# A minibinder against Legionella Lade_1434

The binder covers a surface of strands and loops on Lade_1434, a UPF0125 protein from Legionella. The strands present isoleucines beside polar and charged side chains, and the adjoining loops add aromatic rings, further aliphatic groups and exposed backbone. The binder is a helical miniprotein of 90 residues. Every structure and binding effect described here is a computed prediction, not a measurement.

Target sequence: MLQVEVIYISQDQRIFHKKLTCPVESTVREVIILSGLYNRHPETKEFAVGIFSKPANLDDPVKQGDRIEVYRPLLIDPKESRRQRAKKKTSVGLSR

Starting binder: GEESEEERRFRRLVALEHAIFAALVYSPLSREERERMSPLRREAEELIREPASEERWRRLLGRFEREFPDSYRALRRQEREGAALARRAQ

Modelled complex:
């Protein structure tokens, strides 16, 4: 049995943090299912995952002590992004 | 619920680390921008594993703000909007 953890910060800024045991050779997907994250936060099925802040695949095997992380998209304000691009274009001459 | 200072610090570190990772994965960053952000990601991960001083977290947050202001503002907006959602749900 491996000891692993799953972390996710939901839109309302609450942390889902589960420490659990799983069989040897469990995948990231299987650990997330075991943690109950997909049931509690169904939107997470669409999100990127990582292990210790490095991108991972859902079918990757986990190792003893792994911290599996599920990442909600960071929504950049279109007005702010457009303004920053215009600023860069004016001063640095960046192409579209 | 009352959150301990340790729990609040952990959540803030994780939130920062997740924002950095989300920018790397979901944002259209150039190769150069990705290379500049990778050290911030690694430092954030280190701070989560170890009891980090408030000063180290503040320095990392300041670097994130200076080098990736759009992502930083998105994080701050997310925090404000999330707090508002939590208040309505309770």
């Amino acid at each position: 049995m491996l000891q692993v953890e799953v972390i996710y910060i939901s839109q309302d800024q609450r942390i889902f943090h589960k420490k659990l045991t799983c069989p040897v050779e469990s995948t990231v997907r299987e650990v997330i299912i075991l943690s109950g994250l997909y049931n509690r936060h169904p939107e997470t099925k669409e999100f990127a995952v990582g292990i210790f802040s490095k991108p991972a695949n859902l079918d990757d095997p986990v190792k003893q002590g792994d911290r599996i992380e599920v990442y909600r998209p960071l929504l950049i304000d279109p007005k702010e992004s457009r303004r920053q691009r215009a600023k860069k274009k004016t001063s640095v001459g960046l192409s579209r | 619920g009352e959150e301990s200072e340790e729990e609040r610090r952990f959540r803030r570190l994780v939130a920062l680390e997740h924002a950095i990772f989300a920018a790397l994965v979901y944002s259209p960053l150039s190769r150069e921008e990705r290379e500049r952000m990778s050290p911030l990601r690694r430092e954030a991960e280190e701070l989560i594993r170890e009891p980090a001083s408030e000063e180290r977290w503040r320095r990392l947050l300041g670097r994130f703000e200076r080098e990736f202001p759009d992502s930083y503002r998105a994080l701050r907006r997310q925090e404000r909007e999330g707090a508002a959602l939590a208040r309505r749900a309770q």

Each design makes one or more swaps in the working design, meaning the best binder so far. Swaps always refer to binder residues.

## Helix 1 against the strands and loops

Following H18Q, the binder is predicted to bind the target more weakly. In helix 1, the histidine lies against target I7 and Y71, whereas glutamine reaches only Y71. Losing the ring's contact with the isoleucine may be the cost in this setting, and the swap is dropped.

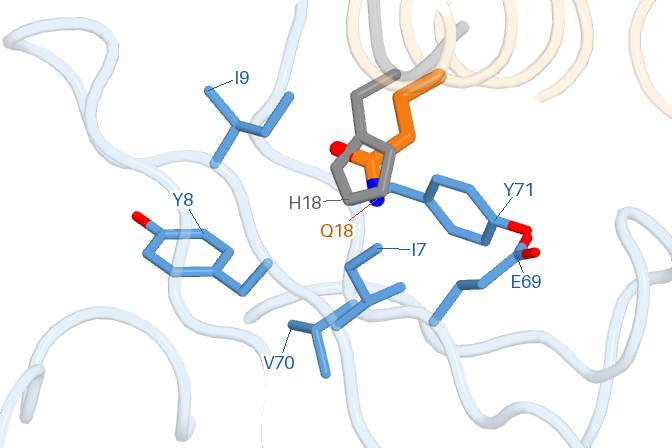
H18Q near target I7 and Y71, with the old side chain in gray, the new one in orange and target residues in blue. These views use one predicted model apiece and draw its polar contacts as dashes; a bond that most other predictions lack is treated as absent in the text.

The F21M variant is predicted to bind the target better. Methionine meets target S53, K54, P55 and Y71, just as phenylalanine does. Nearby, binder V14 gains contact with target I7, and binder V25 with target A48 and P55, although binder E17 loses its hydrogen bond to target Y71. A flexible, unbranched side chain may let the helix settle more closely. This becomes the working design.

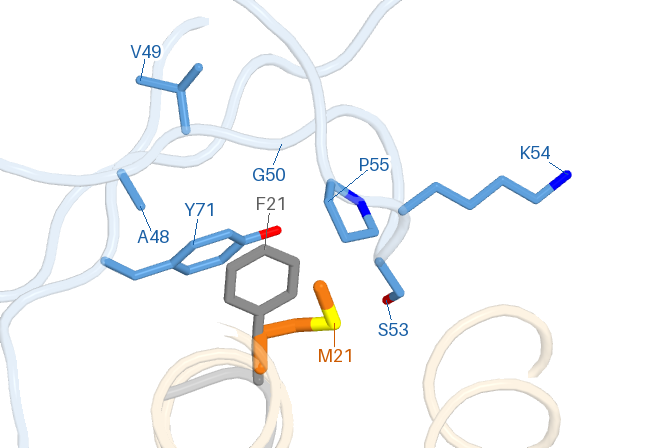
F21M beside target S53, K54, P55 and Y71.

For V14P+A22S+L85F, predicted affinity falls far below that of the working design. Beforehand, binder V14 touches target I7, I9 and I15, binder A22 touches target L74, and binder L85 touches target Q11 and D12. The variant cannot be placed reliably on the target, so its contacts are unknown. Proline tends to disrupt helices and is a plausible culprit, but it is not tested alone.

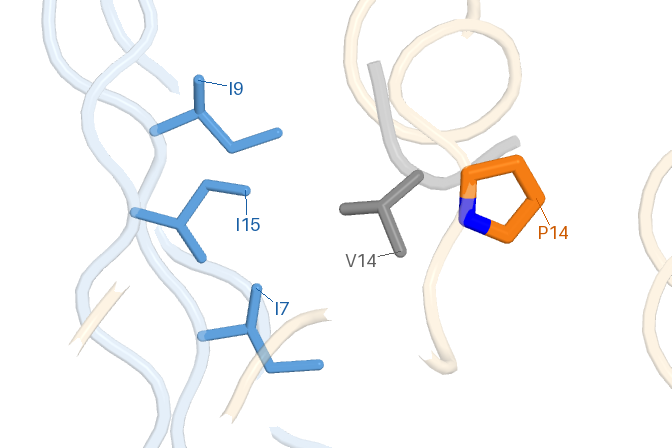
V14P near target I7, I9 and I15.

Modelling suggests that M21Y greatly hinders recognition of the target. Tyrosine keeps the same partners as methionine, but the contacts that binder V14 and V25 gain with methionine disappear. This supports the inference that a rigid ring here keeps neighboring parts of the helix from seating. M21 stays.

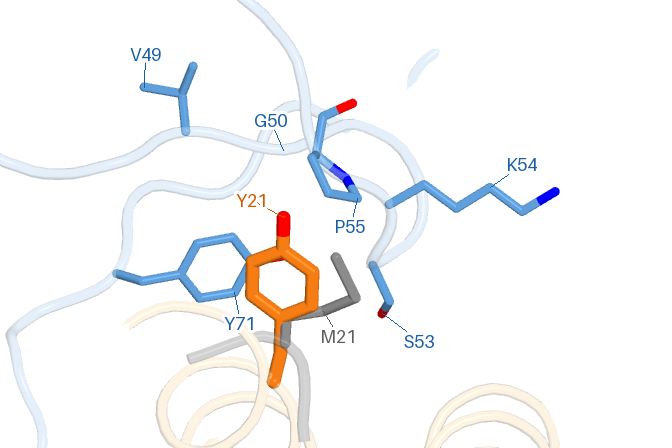
M21Y among target S53, K54, P55 and Y71.

## Helix 4 beside target R72

Q78S, in the binding face of helix 4, has a roughly neutral influence on predicted binding. Serine hydrogen-bonds to target R72 as glutamine does, which may be why the shorter side chain is tolerated. The working design keeps Q78.

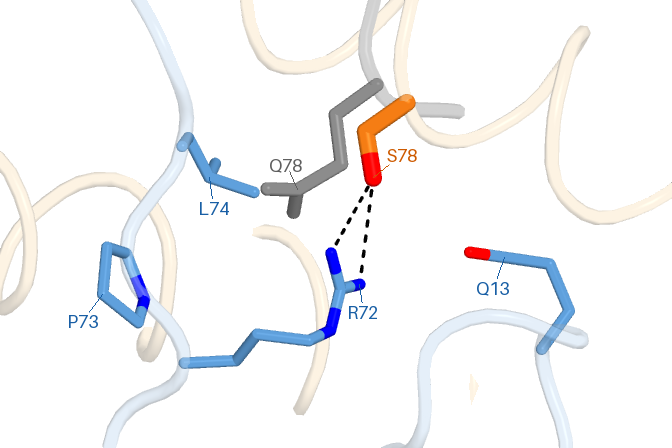
Q78S near target Q13, R72 and L74.

## The surface around target S53 and Y71

Following M21E+V25T+E45D, the binder is expected to bind much more weakly. Of methionine's partners, binder E21 retains only target Y71. Binder T25 loses target P55 and only grazes target A48. In helix 2, D45 adds a hydrogen bond to target S53 and a salt bridge to target R67, while binder R41 loses its bond to the target S53 backbone. The new polar contacts apparently cannot make up for the lost packing, and the swaps are discarded.

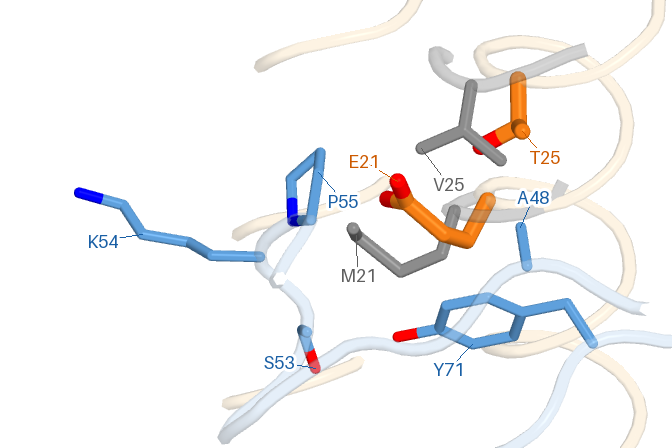
M21E+V25T facing target A48, P55 and Y71.

The E17L+H18I+M21A variant binds far worse in the model. Leucine still touches target S53 but cannot make the side-chain hydrogen bond, isoleucine trades target I7 for I9 and E69, and alanine falls short of target K54 and P55. Removing binder E17 also removes a negative charge close to target E69, but any relief seems outweighed by the losses.

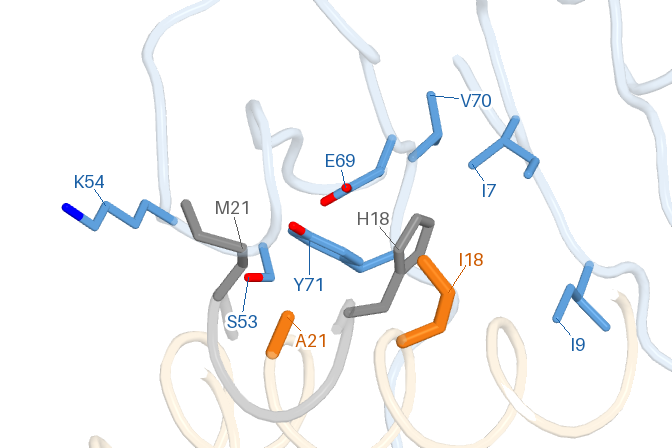
H18I+M21A near target I9, S53, E69 and Y71.

## The target's L74 loop and neighboring patches

With E50L+S71L+R76E, predicted affinity improves on the working design. Binder S71 only brushes target L74, while leucine in this helix 4 position rests against both target L74 and I76. Binder positions 50 and 76 make no lasting target contact before or after. The added hydrophobic packing is the most visible explanation, though it is not isolated from the other swaps. All three are carried forward.

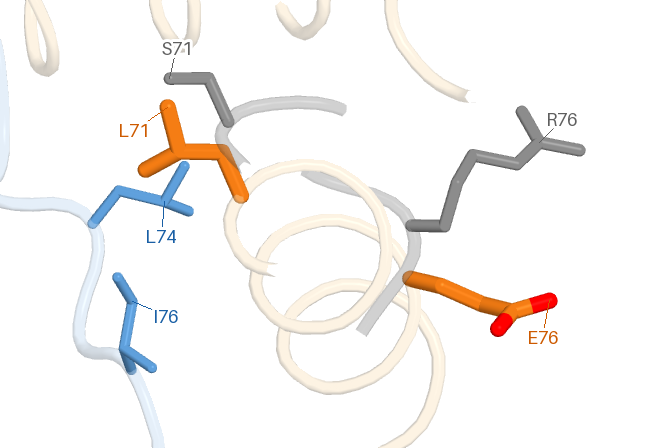
S71L+R76E with target L74 and I76.

The model suggests that R11L+V25L+Y26L strongly hinders recognition. Binder Y26 hydrogen-bonds to the backbone of target A48 and Y71 and lies against both residues and target P73. Leucine keeps only the P73 contact. Binder L25 exchanges target A48 for Y71, and binder L11 makes firmer contact with target I9 and I15. Loss of the tyrosine's ring and hydroxyl probably contributes, and the working design is unchanged.

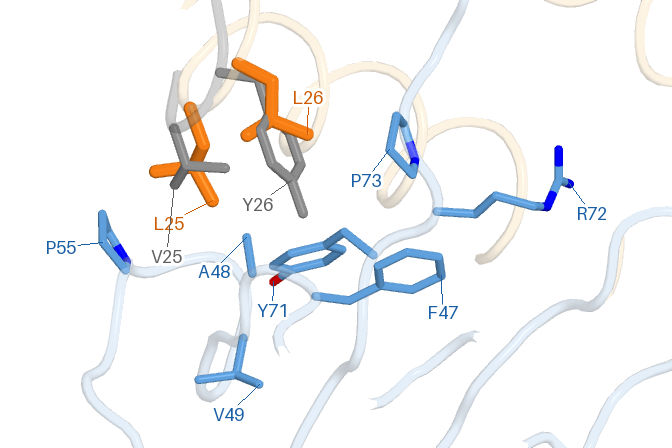
V25L+Y26L beside target A48, P55, Y71 and P73.

V14S+R49Q+A74K, spread across the binding region, heavily disfavors predicted binding. Serine barely reaches target I7 and I9, where valine is well seated, and glutamine largely gives up arginine's contact with target F52. Lysine touches target L75 instead of L74 and I76. Several nonpolar contacts weaken together, so no single swap can be blamed.

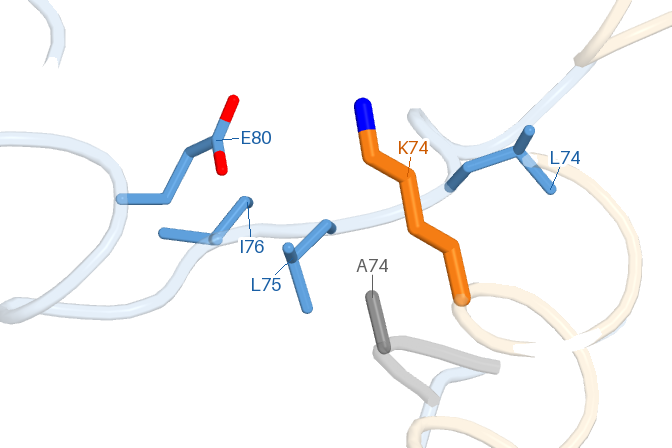
A74K near target L74, L75 and I76.

Following A74I+Q78W+E79L, modelled binding is much weaker. Isoleucine retains target L74 and I76, and the backbone of binder L79 hydrogen-bonds to target Q13. Tryptophan spreads over target I9, Q11, Q13, R72 and L74, making new hydrogen bonds but losing the one to R72. Elsewhere, binder H18 loses target I7, and binder E17 loses its bond to the target S53 backbone. Extra bulk on helix 4 may shift the rest of the interface, and these swaps are also dropped.

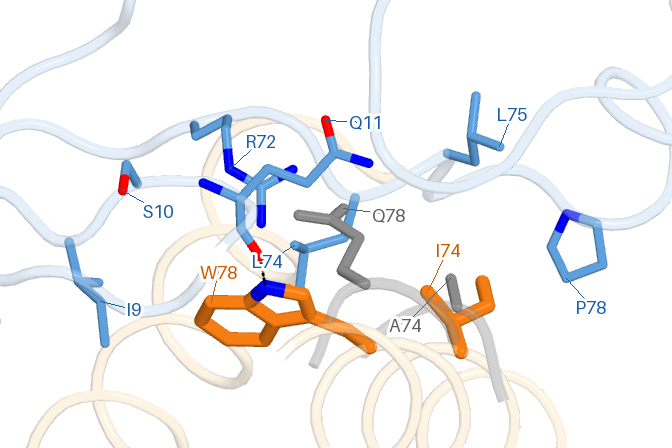
A74I+Q78W with target I9, Q11, R72 and L74.

## The polar patch at target E69 and its flanks

The E17Q+H18Q+W57Y variant is computed to bind the target better. Binder Q17 keeps a hydrogen bond to target S53 and forms one with target E69, replacing a close approach of like charges. Binder Q18 leaves target I7 but bonds to the target V70 backbone, and binder E45 gains a salt bridge to target R67. Position 57, in helix 3, has no steady target contact either way.

Since H18Q alone is predicted to be unfavorable in the starting binder, either its effect depends on its surroundings or the other swaps outweigh it. Relief of charge repulsion is a plausible source of the gain. All three swaps enter the working design.

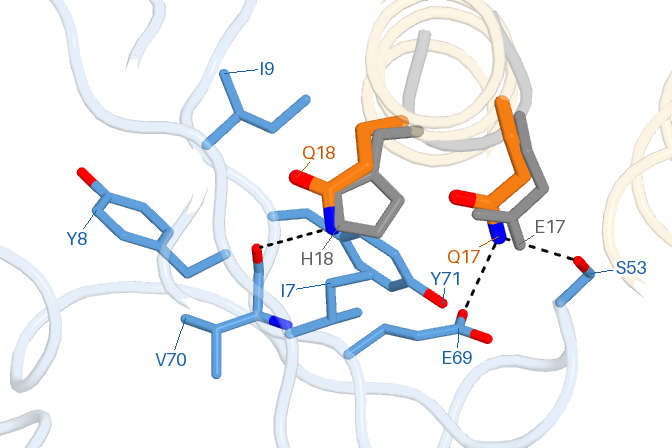
E17Q+H18Q near target S53, E69, V70 and Y71.

For R41Y+E45Q+L85Y, predicted affinity declines sharply from the working design. Binder Y41 preserves the hydrogen bond to the target S53 backbone. Binder Q45, however, loses the salt bridge to target R67 and scarcely meets target F52 and S53, while binder Y85 keeps target D12 but loses Q11. The weakened polar network around helix 2 may account for part of the decline.

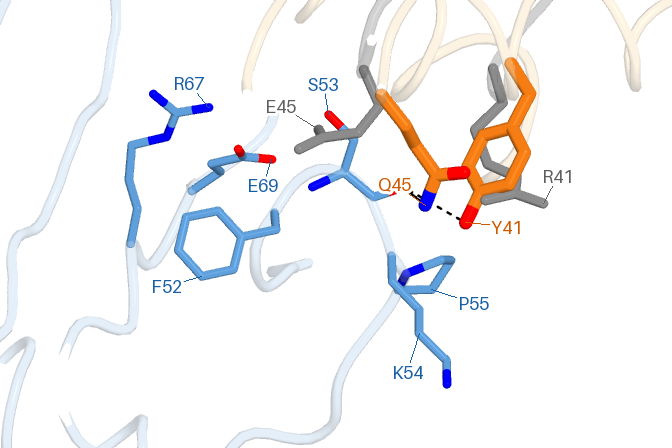
R41Y+E45Q beside target F52, S53, R67 and E69.

Modelling suggests that Q18M+P28W+E79L severely impairs recognition. Methionine gives up the bond to the target V70 backbone and gains contact with target I7 and E69. Tryptophan reaches from a binder loop to target I76, and leucine settles against target Q13. The lost hydrogen bond may matter, but with packing otherwise increased, the contacts do not readily explain so large a drop.

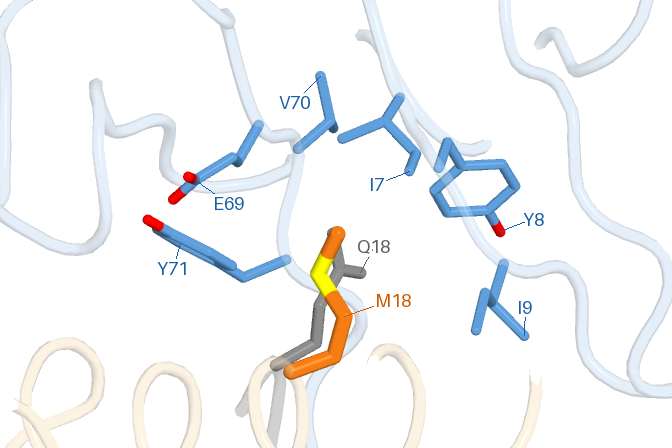
Q18M near target I7, E69, V70 and Y71.

Q17R+M21F+G82A, within the binding region, strongly disfavors binding in the prediction. In the working design, Q17 bonds to target S53 and E69, M21 lies against target S53 to P55 and Y71, and G82 skims target Q11 to Q13. The variant has no dependable bound arrangement to compare. The result fits the earlier disadvantage of rings at position 21, though either companion swap could be responsible.

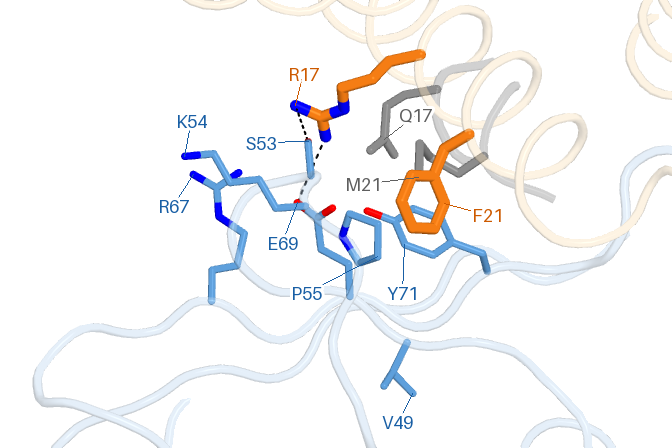
Q17R+M21F with target S53, P55, E69 and Y71.

Following R11Y+R41Y+Q78A, the binder is predicted to bind far more weakly. Binder Y11 maintains contact with target I15, but binder Y41 this time loses its hold on target S53. Alanine at binder position 78 cannot make the hydrogen bond to target R72 that both glutamine and serine provide. Binder Q18 also loses its bond to the target V70 backbone. These scattered losses may add up, and the swaps are not kept.

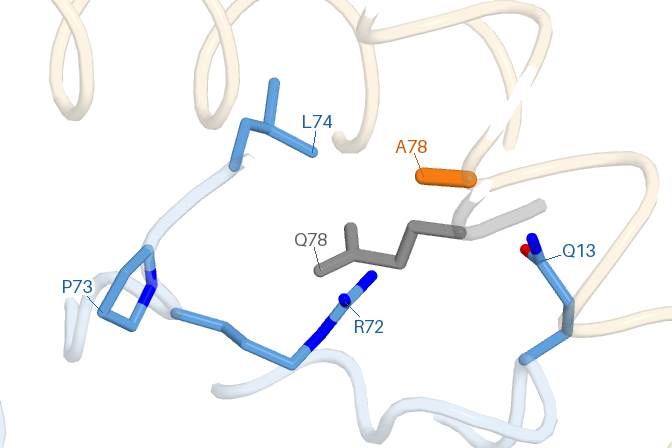
Q78A near target Q13, R72 and L74.

## The whole interface

The best design overall carries E17Q+H18Q+F21M+E50L+W57Y+S71L+R76E and is predicted to bind far better than the starting binder, with a confidently modelled interface.

Final binder: GEESEEERRFRRLVALQQAIMAALVYSPLSREERERMSPLRREAEELIRLPASEERYRRLLGRFEREFPDLYRALERQEREGAALARRAQ

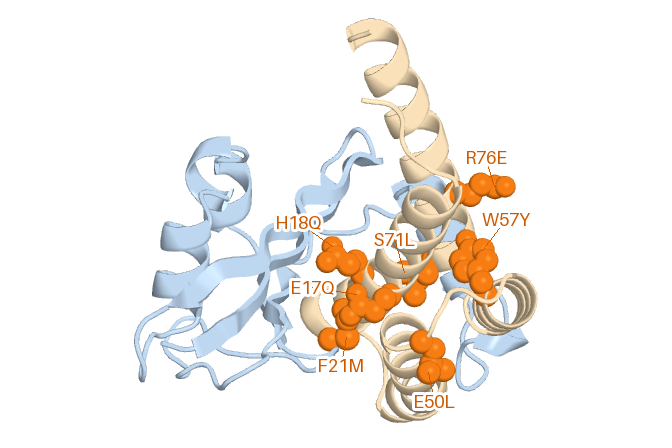
The final complex, with the target in pale blue, the binder in pale orange and side chains that differ from the start as orange spheres.

On binder helix 1, the predictions favor nonpolar F10 and V14 over the target's strand isoleucines, and flexible methionine at position 21 against target S53 to P55 and Y71. Methionine's advantage over phenylalanine and tyrosine is shown by single swaps, while most other preferences are inferred from grouped swaps or contacts alone. Binder V25 covers target A48 and P55, and binder Y26 offers both a ring and hydrogen bonds to the target backbone. Neutral glutamines at binder positions 17 and 18, taken together, suit target S53, E69 and V70.

On helix 2, the favored design has R41 bonding to the target S53 backbone and acidic E45 pairing with target R67. On helix 4, it has L71 and small A74 against the target's L74 and I76 patch, a polar side chain at position 78 for target R72, and L85 beside target Q11 and D12.

The predictions argue against an aromatic ring at binder position 21. More tentatively, they disfavor a tiny or acidic side chain there, proline or serine at 14, a negative charge at 17, removal of the tyrosine at 26, and added bulk at 74 and 78. Extra packing that comes at the expense of established hydrogen bonds also tends to fare poorly in the grouped swaps.